Reading a nanobody's grip on a tetratricopeptide repeat protein

The target is a tetratricopeptide repeat protein from Pseudomonas, possibly one domain of it; such repeats are pairs of helices that stack side by side. Its sequence is: MRFLLVLLVAGSMVGCTRWSMNHHLNSAYRAYDQGNCEAVMLELSEVDRESRNRPYIWPQTAMMRGLCLERTKFYLDAGQTYQWIINEFPKSEWAYRAKARIETLRILKFIPGPANNQAITTLPGTI

The site lies mostly on helices. It offers two broad aromatic residues, Trp58 and Trp84, acidic Asp48 and Glu88, and basic Arg49, Arg52 and Arg65. The binder is a nanobody, numbered straight along its chain, and it starts as: QVQLVESGGGVVQTGDSLMLSCTVSGHTFKSPNSGWFRQTPRKQREFVAAIKSFNNETIYGNSVKGRFTVSRDNAKNMVYLRMNSLKPEDTAVYFCAVSRMPFLAVSDEDVYDYWGQGTQVTVSS

Predicted complex (target, then binder):
């Protein structure tokens, strides 16, 4: 009796977590379209908490973080986020997109190139 | 099956240095978030230090900042905690932990997926 009740509650919580995760993910996309990267980061934090057992979501949320870091001119952090996607999910569509973003940032000199990994002594937004 | 094993604990004197090691085996991630926590019998587990997955940023608890250094060697699957200028207040069981999800707050013990068994550090006056 108690064992069955525990299983039913656990099953319900798993289903609610997936619905909540998708709600927050959709909210993050809406916030991104509105140019509100602060709201994006808040919604993605909820997605991250609810996706710990769903690694297939992680390159998607990481990509959105990288795009917001890029939009807010934190280019080193954006590049590191994109590189993480490439390293940990190399066969995903998200890795393909992250490679394109990193290459653009390198061409624009916002981050160092792969063959010359110089230490960056200035913060984003300084000359 | 991910396993974490701490080593290097022991009894030392006030002002001594000690280095803890954590061997991580069985994990599927190249560079997880790695953290160190400590606990005394009458206190809640306290955040000590962490090193982040994607940018190698290190974060320290206020009571250890400037004295402790966290580092890692991903090729060896090792995480380290160098503890300098040890005080009696640093006496605790020290635990290493890893989190696969890279974007959660590393000072929050609830975000860590795997934990070691702990190693005792005792600092005598």
């Amino acid at each position: 009796m108690r064992f069955l009740l525990v299983l039913l509650v656990a099953g319900s919580m798993v289903g609610c977590t997936r619905w909540s995760m998708n709600h927050h993910l959709n909210s993050a996309y809406r916030a991104y379209d509105q140019g509100n990267c602060e709201a994006v980061m808040l919604e993605l934090s909820e997605v991250d908490r609810e996706s710990r057992n769903r690694p297939y979501i992680w390159p998607q949320t990481a990509m959105m973080r990288g795009l917001c870091l890029e939009r807010t001119k934190f280019y080193l952090d954006a590049g590191q986020t994109y590189q993480w996607i490439i390293n940990e999910f190399p066969k995903s569509e998200w890795a393909y997109r992250a490679k394109a973003r990193i290459e653009t940032l390198r061409i624009l000199k916002f981050i160092p190139g792969p063959a010359n990994n110089q230490a960056i002594t200035t913060l984003p937004g300084t000359i | 099956q991910v396993q974490l094993v701490e080593s290097g604990g022991g009894v030392v004197q006030t002002g001594d240095s000690l280095m803890l090691s954590c061997t991580v085996s069985g994990h599927t991630f190249k560079s997880p978030n790695s953290g160190w926590f400590r606990q005394t019998p009458r206190k809640q587990r306290e955040f000590v230090a962490a090193i982040k997955s994607f940018n190698n940023e290190t974060i320290y608890g206020n009571s250890v900042k400037g004295r402790f250094t966290v580092s890692r060697d991903n090729a060896k699957n090792m995480v380290y905690l160098r503890m300098n200028s040890l005080k009696p207040e640093d006496t605790a069981v020290y635990f290493c932990a890893v989190s696969r999800m890279p974007f959660l707050a590393v000072s929050d013990e609830d975000v860590y997926d795997y934990w070691g068994q702990g190693t005792q550090v005792t600092v005598s006056s």

In the starting model, Phe29 and Lys30 of the first binding loop (CDR1) reach target Trp58, Asn87 and Glu88. Ser53 and Phe54 of the second (CDR2) meet Trp84. The long third loop (CDR3) lays Arg100 to Leu104 across the helices, while Asp110, Val111 and Asp113 hold target Arg52. Every structure and every ranking here is a prediction model's opinion of the interface, not a laboratory measurement.

What happens if three CDR3 residues change at once: Leu104 to Met, Asp108 to Gly and Asp110 to Glu? Leu104 packs against target Asp48, Arg49 and Arg52, Asp110 gives Arg52 a backbone hydrogen bond, and Asp108 has no lasting contact. The design ranks worse, so the working design stays as it is. The model finds no reliable placement for the new loop, so the contacts cannot say which replacement matters.

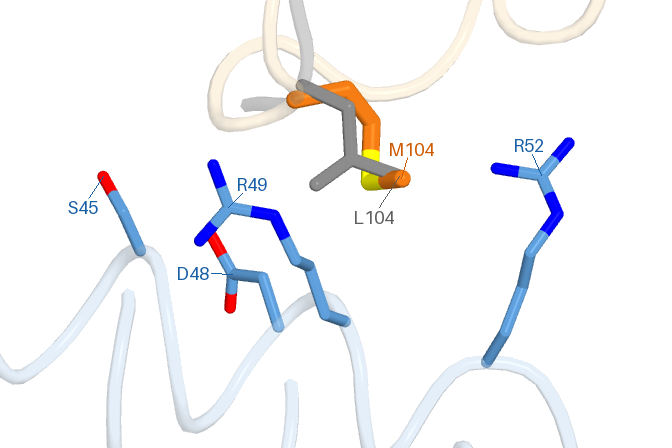
Leu104 to Met near target Asp48, Arg49 and Arg52, with the old side chain gray, the new one orange and the target's residues blue. The close-ups each come from a single predicted structure, whose polar contacts are dashed; the description keeps to bonds found in a majority of the models.

Can the middle of CDR3 change character, with Arg100 to Trp, Met101 to Arg and Phe103 to Asp? Arg100 and Met101 pack on target Trp58, Met101 also on Asp48, and Phe103 on Asp48, Ala62 and Arg65. These replacements are predicted to destabilize the complex, and none is kept. No trustworthy pose emerges. One possible reason is that Asp103 gives up a large greasy surface and brings a negative charge near Asp48.

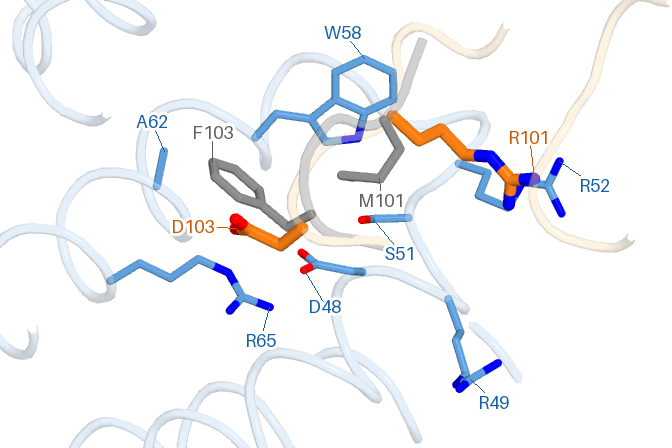
Met101 to Arg and Phe103 to Asp, laid onto the earlier design's pose, near target Asp48, Trp58 and Arg65.

Does Phe103 to Asp fare differently when paired with Val111 to Leu? Val111 holds target Arg52 through its backbone, which the replacement keeps. The design ranks far worse, and the working design is unchanged. Again the placement is unreliable. The loss of Phe103's aromatic surface is a likely contributor, though the pair is never separated.

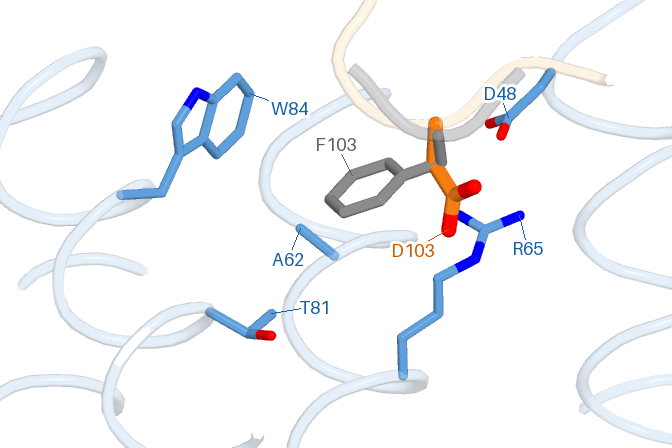
Phe103 to Asp near target Asp48, Ala62, Arg65 and Trp84.

What if CDR1 gains a charge, Phe29 to Lys, while CDR3 takes Val111 to Phe and Tyr112 to Phe? Phe29 packs on target Trp58 and Glu88; Tyr112 only grazes Arg52. The model expects a less stable complex, and the replacements are dropped. Lys29 could in principle attract Glu88, but it lacks the aromatic face that suits Trp58. With no dependable pose, that remains a guess.

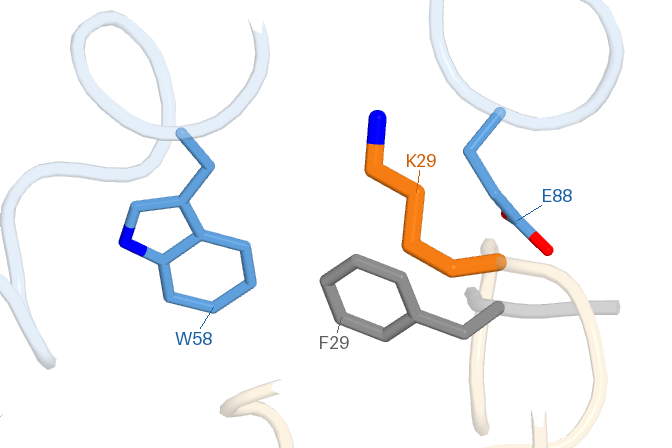
Phe29 to Lys, laid onto the earlier design's pose, near target Trp58 and Glu88.

Now CDR2: would Ser53 to Val and Asn55 to Gly help or hurt? Ser53 has a hydrogen bond to target Trp84, and Asn55 lightly brushes Gln80. The design ranks far better, and both replacements are carried forward. Yet Val53 makes no steady contact and Gly55 still only brushes Gln80. The listed contacts do not explain the gain, and the two changes cannot be credited separately.

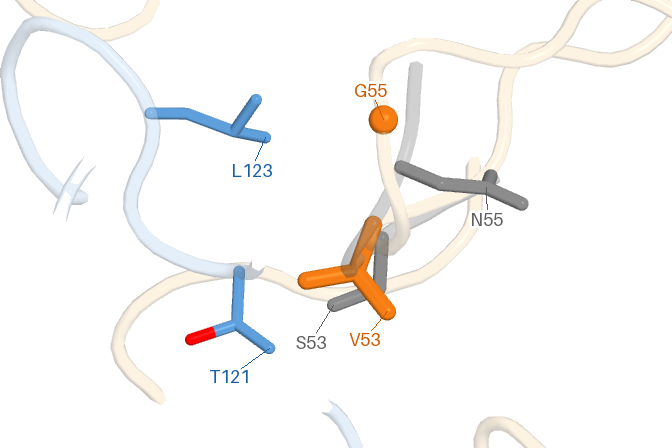
Ser53 to Val and Asn55 to Gly, with the old binder laid onto the new pose, near target Thr121 and Leu123.

With Val53 and Gly55 in place, can Arg100 shrink to Ala, alongside Asn56 to Val and Asp108 to Asn? Arg100 packs on target Trp58; the other two touch nothing steadily. The complex is predicted to be strongly destabilized, so the working design stands. Ala100 still reaches Trp58 and Val53 now packs on Trp84, but the pose shifts and Phe103 loses Thr81. Ala's smaller surface may cost something at Trp58.

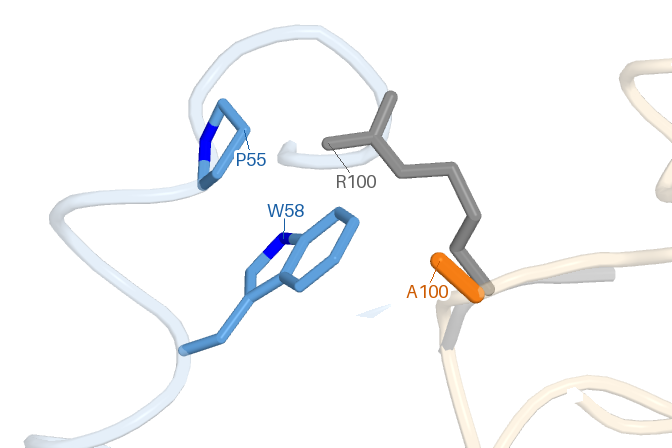
Arg100 to Ala near target Pro55 and Trp58.

Could more polar surface in CDR1 help, through Ser31 to Asn and Pro32 to Tyr? Ser31 barely meets target Glu88, and Pro32 is free of steady contacts. The design ranks worse and is set aside, even though Asn31 gains hydrogen bonds to Trp84, through its backbone, and to Glu88. The binder shifts, and Lys30 loses its side-chain bond to the backbone of Asn87. New bonds may not repay those they displace.

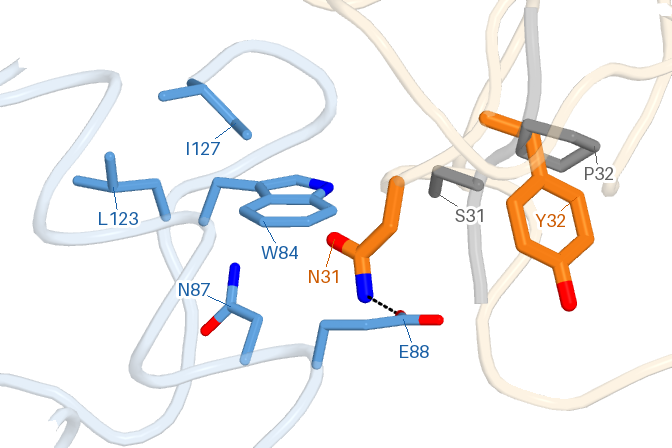
Ser31 to Asn and Pro32 to Tyr near target Trp84, Asn87 and Glu88.

How about Phe54 to Leu, Asn56 to Gly and Met101 to Asn? Phe54 packs on target Gln80 and Trp84, Asn56 has no steady partner, and Met101 packs on Asp48 and Trp58. These replacements are predicted to stabilize the complex, and all three join the working design. Leu54 keeps Trp84 but gives up Gln80, Val53 now packs on Trp84, and Asn101 adds a hydrogen bond to Asp48. A polar residue beside an acid is a plausible help, but the three gains are not isolated.

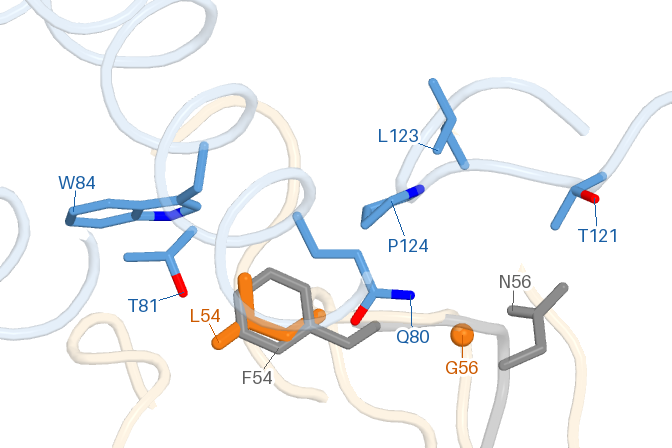
Phe54 to Leu and Asn56 to Gly near target Gln80, Thr81 and Trp84.

Can a longer acid reach a new partner, with Asp108 to Glu beside Asn33 to Ser? Neither old residue has a steady contact. Glu108 does form a salt bridge with target Arg49, yet the design ranks far worse and is not kept. The pose moves, costing Ser31's backbone bond to Glu88, Val53's packing on Trp84 and Phe103's on Asp48. One opposite-charge pair probably cannot offset these losses.

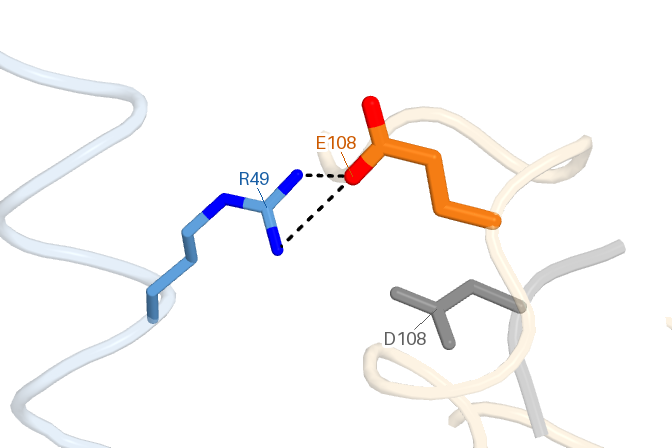
Asp108 to Glu near target Arg49.

What do three replacements away from the contacts do: Ser34 to Met, Lys52 to Arg and Ser107 to Thr? None of the old residues touches the target steadily. The design ranks level with the working design, which is retained. The new residues make no steady contact either. Elsewhere, Asp108 gains a salt bridge with target Arg49 while Val111 loses its bond to Arg52, a trade that may roughly balance.

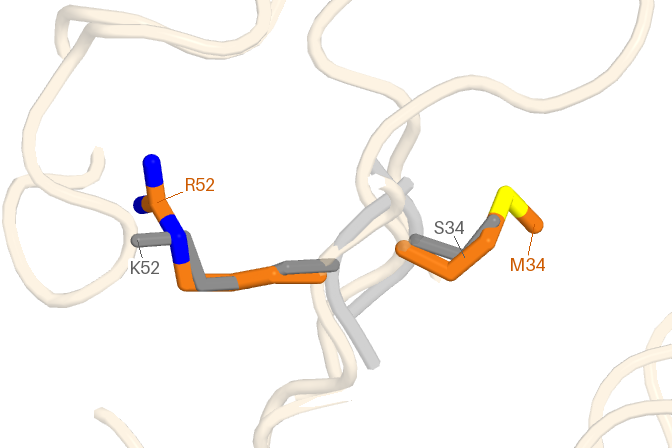
Ser34 to Met and Lys52 to Arg, with no target residue close enough to be drawn.

Does Asp108 to Glu do better with Pro32 to Leu and Ser34 to Met? All three positions start without steady contacts. The answer is a worse ranking, and nothing is carried forward. Glu108 again pairs with target Arg49, but the pose shifts, Val53 leaves Trp84, and both Val111 and Asp113 let go of Arg52. The new charge pair seems to come at the expense of an established anchor.

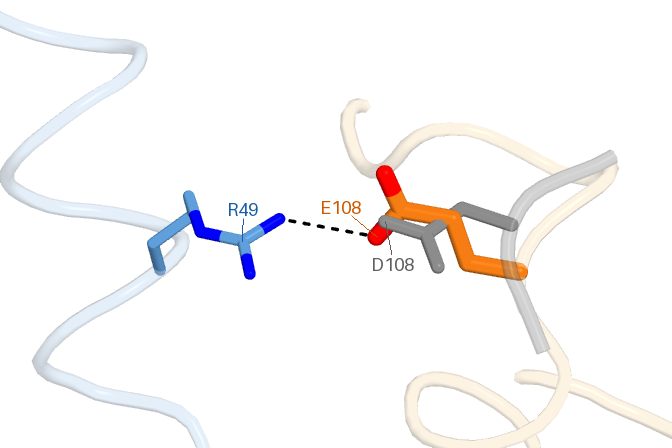
Asp108 to Glu near target Arg49.

Would a bulkier CDR2 tip fill more space, with Leu54 to Phe and Gly55 to Val? Leu54 packs on target Trp84; Gly55 just brushes Gln80. The pair is predicted to destabilize the complex badly, and the working design holds. Phe54 does touch more, adding Gln80 and Thr81, but Val53 leaves Trp84, Phe103 trades Asp48 for Trp84, and Val111 loses Arg52. The added bulk may push the binder out of place.

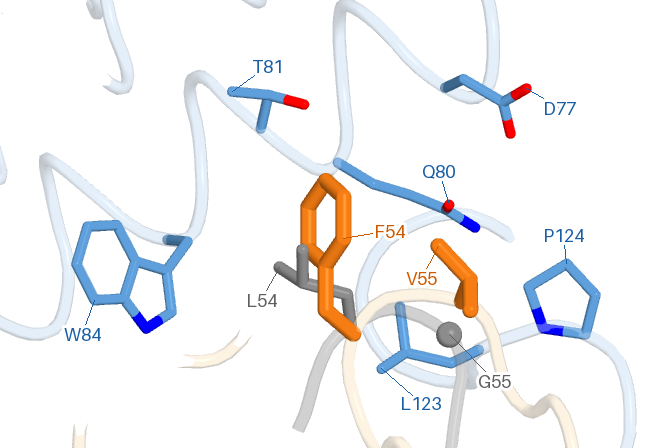
Leu54 to Phe and Gly55 to Val near target Gln80, Thr81 and Trp84.

What if Val111 becomes Thr, with Pro32 to Leu and Glu57 to Ser? Only Val111 has a steady contact, its backbone bond to target Arg52. The design ranks worse and is left behind. Thr111 merely grazes Arg52, and in the shifted pose Phe29 loses Trp58, Glu88 and Phe89. New contacts from His27 and Ser31 to Glu88 and from Ser31 to Trp84 do not make up for this, perhaps because an aromatic anchor is gone.

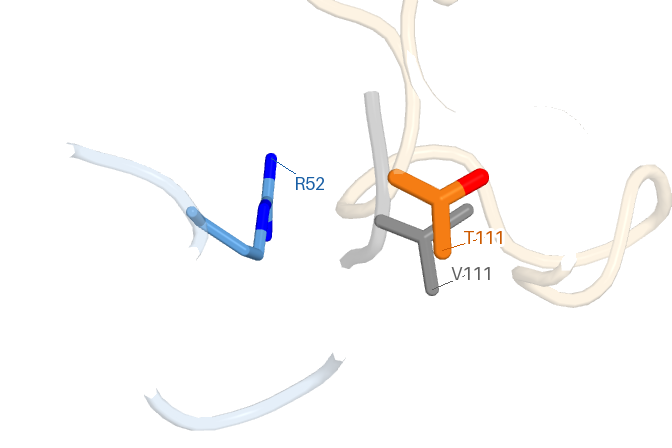
Val111 to Thr near target Arg52.

Can the anchors be exchanged, with Lys30 to Glu, Phe103 to Thr and Leu104 to Phe? Lys30 bonds to target Asn87 and Glu88, Phe103 packs on Asp48, Ala62, Arg65 and Thr81, and Leu104 on Asp48, Arg49 and Arg52. The design drops far down the ranking, and the working design remains. Glu30 is left grazing Ile127, Thr103 turns to Ala62, Trp84 and Arg65, and Phe104 reaches Trp58. Placing a negative charge near Glu88 is one likely fault among several changes.

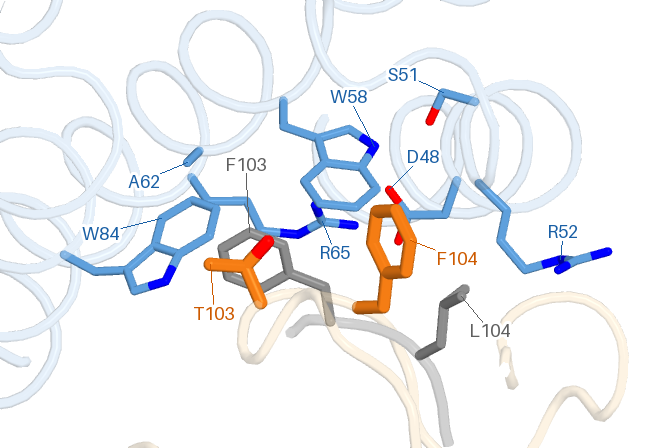
Phe103 to Thr and Leu104 to Phe near target Asp48, Arg52, Trp58 and Arg65.

Is Arg a better fit than Lys for position 29, here with Gly55 to Ile and Pro102 to Ala? Phe29 packs on target Trp58, Trp84, Glu88 and Phe89, and Pro102 on Trp84. The complex is predicted to be much less stable, and no replacement is kept. Arg29 holds Glu88 and Phe89 but loses both tryptophans, Ile55 packs on Gln80, and Ala102 stays on Trp84. Val53, Phe103 and Val111 also lose contacts. Charge appears a poor substitute for Phe's aromatic surface.

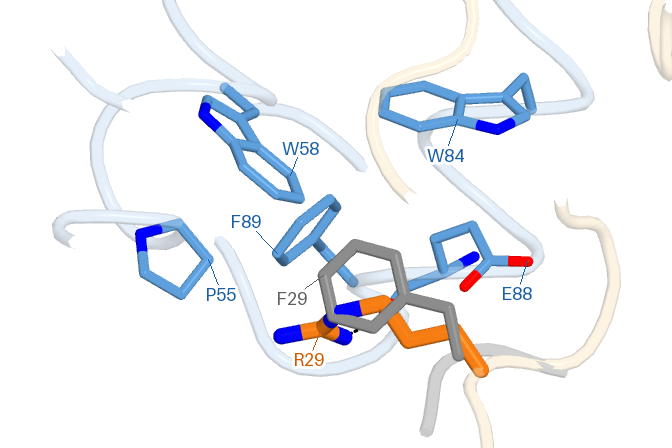
Phe29 to Arg near target Trp58, Trp84, Glu88 and Phe89.

Would Tyr suit position 54, with only a small step from Gly55 to Ala? Leu54 packs on target Trp84, and so does Tyr54. Even so, the design ranks far worse, and Leu54 and Gly55 stay. Val53 leaves Trp84, Phe103 leaves Asp48 and Val111 leaves Arg52, the same losses seen with Phe54 and Val55. Extra bulk here may again be the trouble.

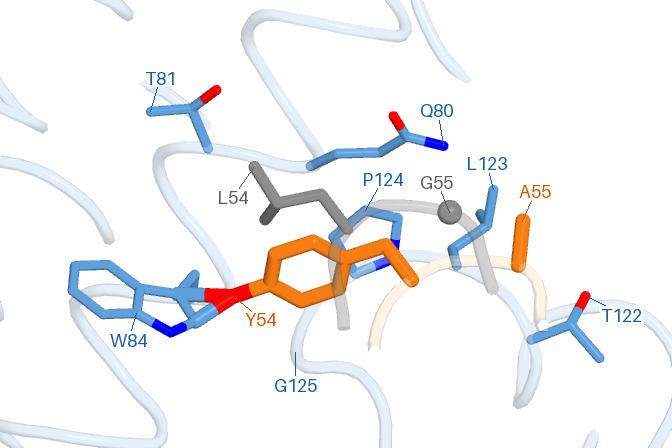
Leu54 to Tyr and Gly55 to Ala near target Gln80, Thr81 and Trp84.

Can a greasy but non-aromatic residue replace Phe103, as Ile, while Asp113 becomes Tyr? Phe103 spans target Asp48, Ala62, Arg65 and Thr81, and Asp113 forms a salt bridge with Arg52. The design ranks far worse, so neither replacement is adopted. No dependable pose remains. Tyr113 cannot supply the negative charge that pairs with Arg52, and Ile103 is not aromatic, but their effects cannot be told apart.

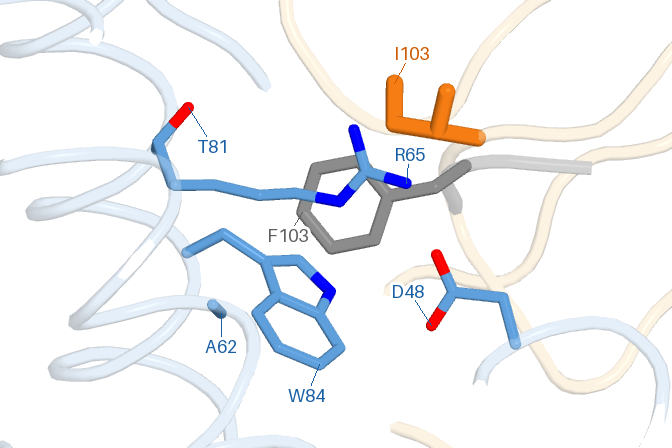
Phe103 to Ile, laid onto the earlier design's pose, near target Asp48, Ala62, Arg65 and Thr81.

The working design is therefore the best of the series, ranking far better than the start. It carries Val53, Leu54, Gly55, Gly56 and Asn101: QVQLVESGGGVVQTGDSLMLSCTVSGHTFKSPNSGWFRQTPRKQREFVAAIKVLGGETIYGNSVKGRFTVSRDNAKNMVYLRMNSLKPEDTAVYFCAVSRNPFLAVSDEDVYDYWGQGTQVTVSS

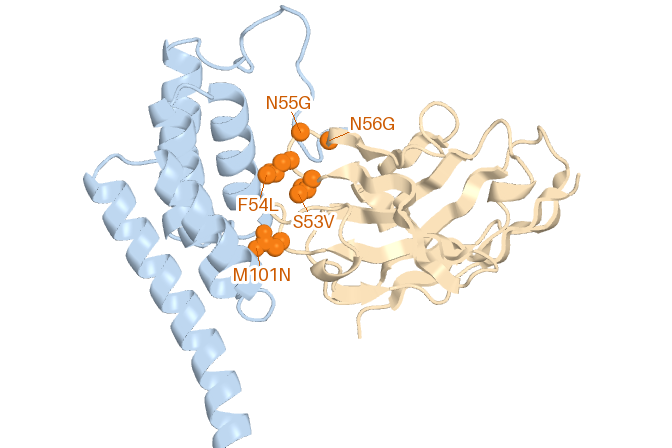
The whole final complex, with the target pale blue, the binder pale orange and the side chains that differ from the start shown as orange spheres.

What does this target want from a binder? The predictions favor an aromatic Phe29 against Trp58, Trp84 and Phe89, and a basic Lys30 near Asn87 and Glu88. In CDR2 they favor compact, greasy Val53 and Leu54 on Trp84, followed by Gly55; every larger residue tried at 55 after that ranks far worse, though always with a partner change. In CDR3 they favor Arg100 on Trp58, polar Asn101 beside Asp48, Phe103 across Asp48, Ala62, Arg65 and Thr81, and Leu104 beside it. Asp113 supplies the negative charge for Arg52, and the backbones of Asp110, Val111 and Tyr112 support that hold. The predictions advise against charge at 29, an acid at 30 or 103, and chasing a salt bridge to Arg49 by lengthening Asp108. Because replacements were always grouped, these remain leanings rather than proven rules for single positions.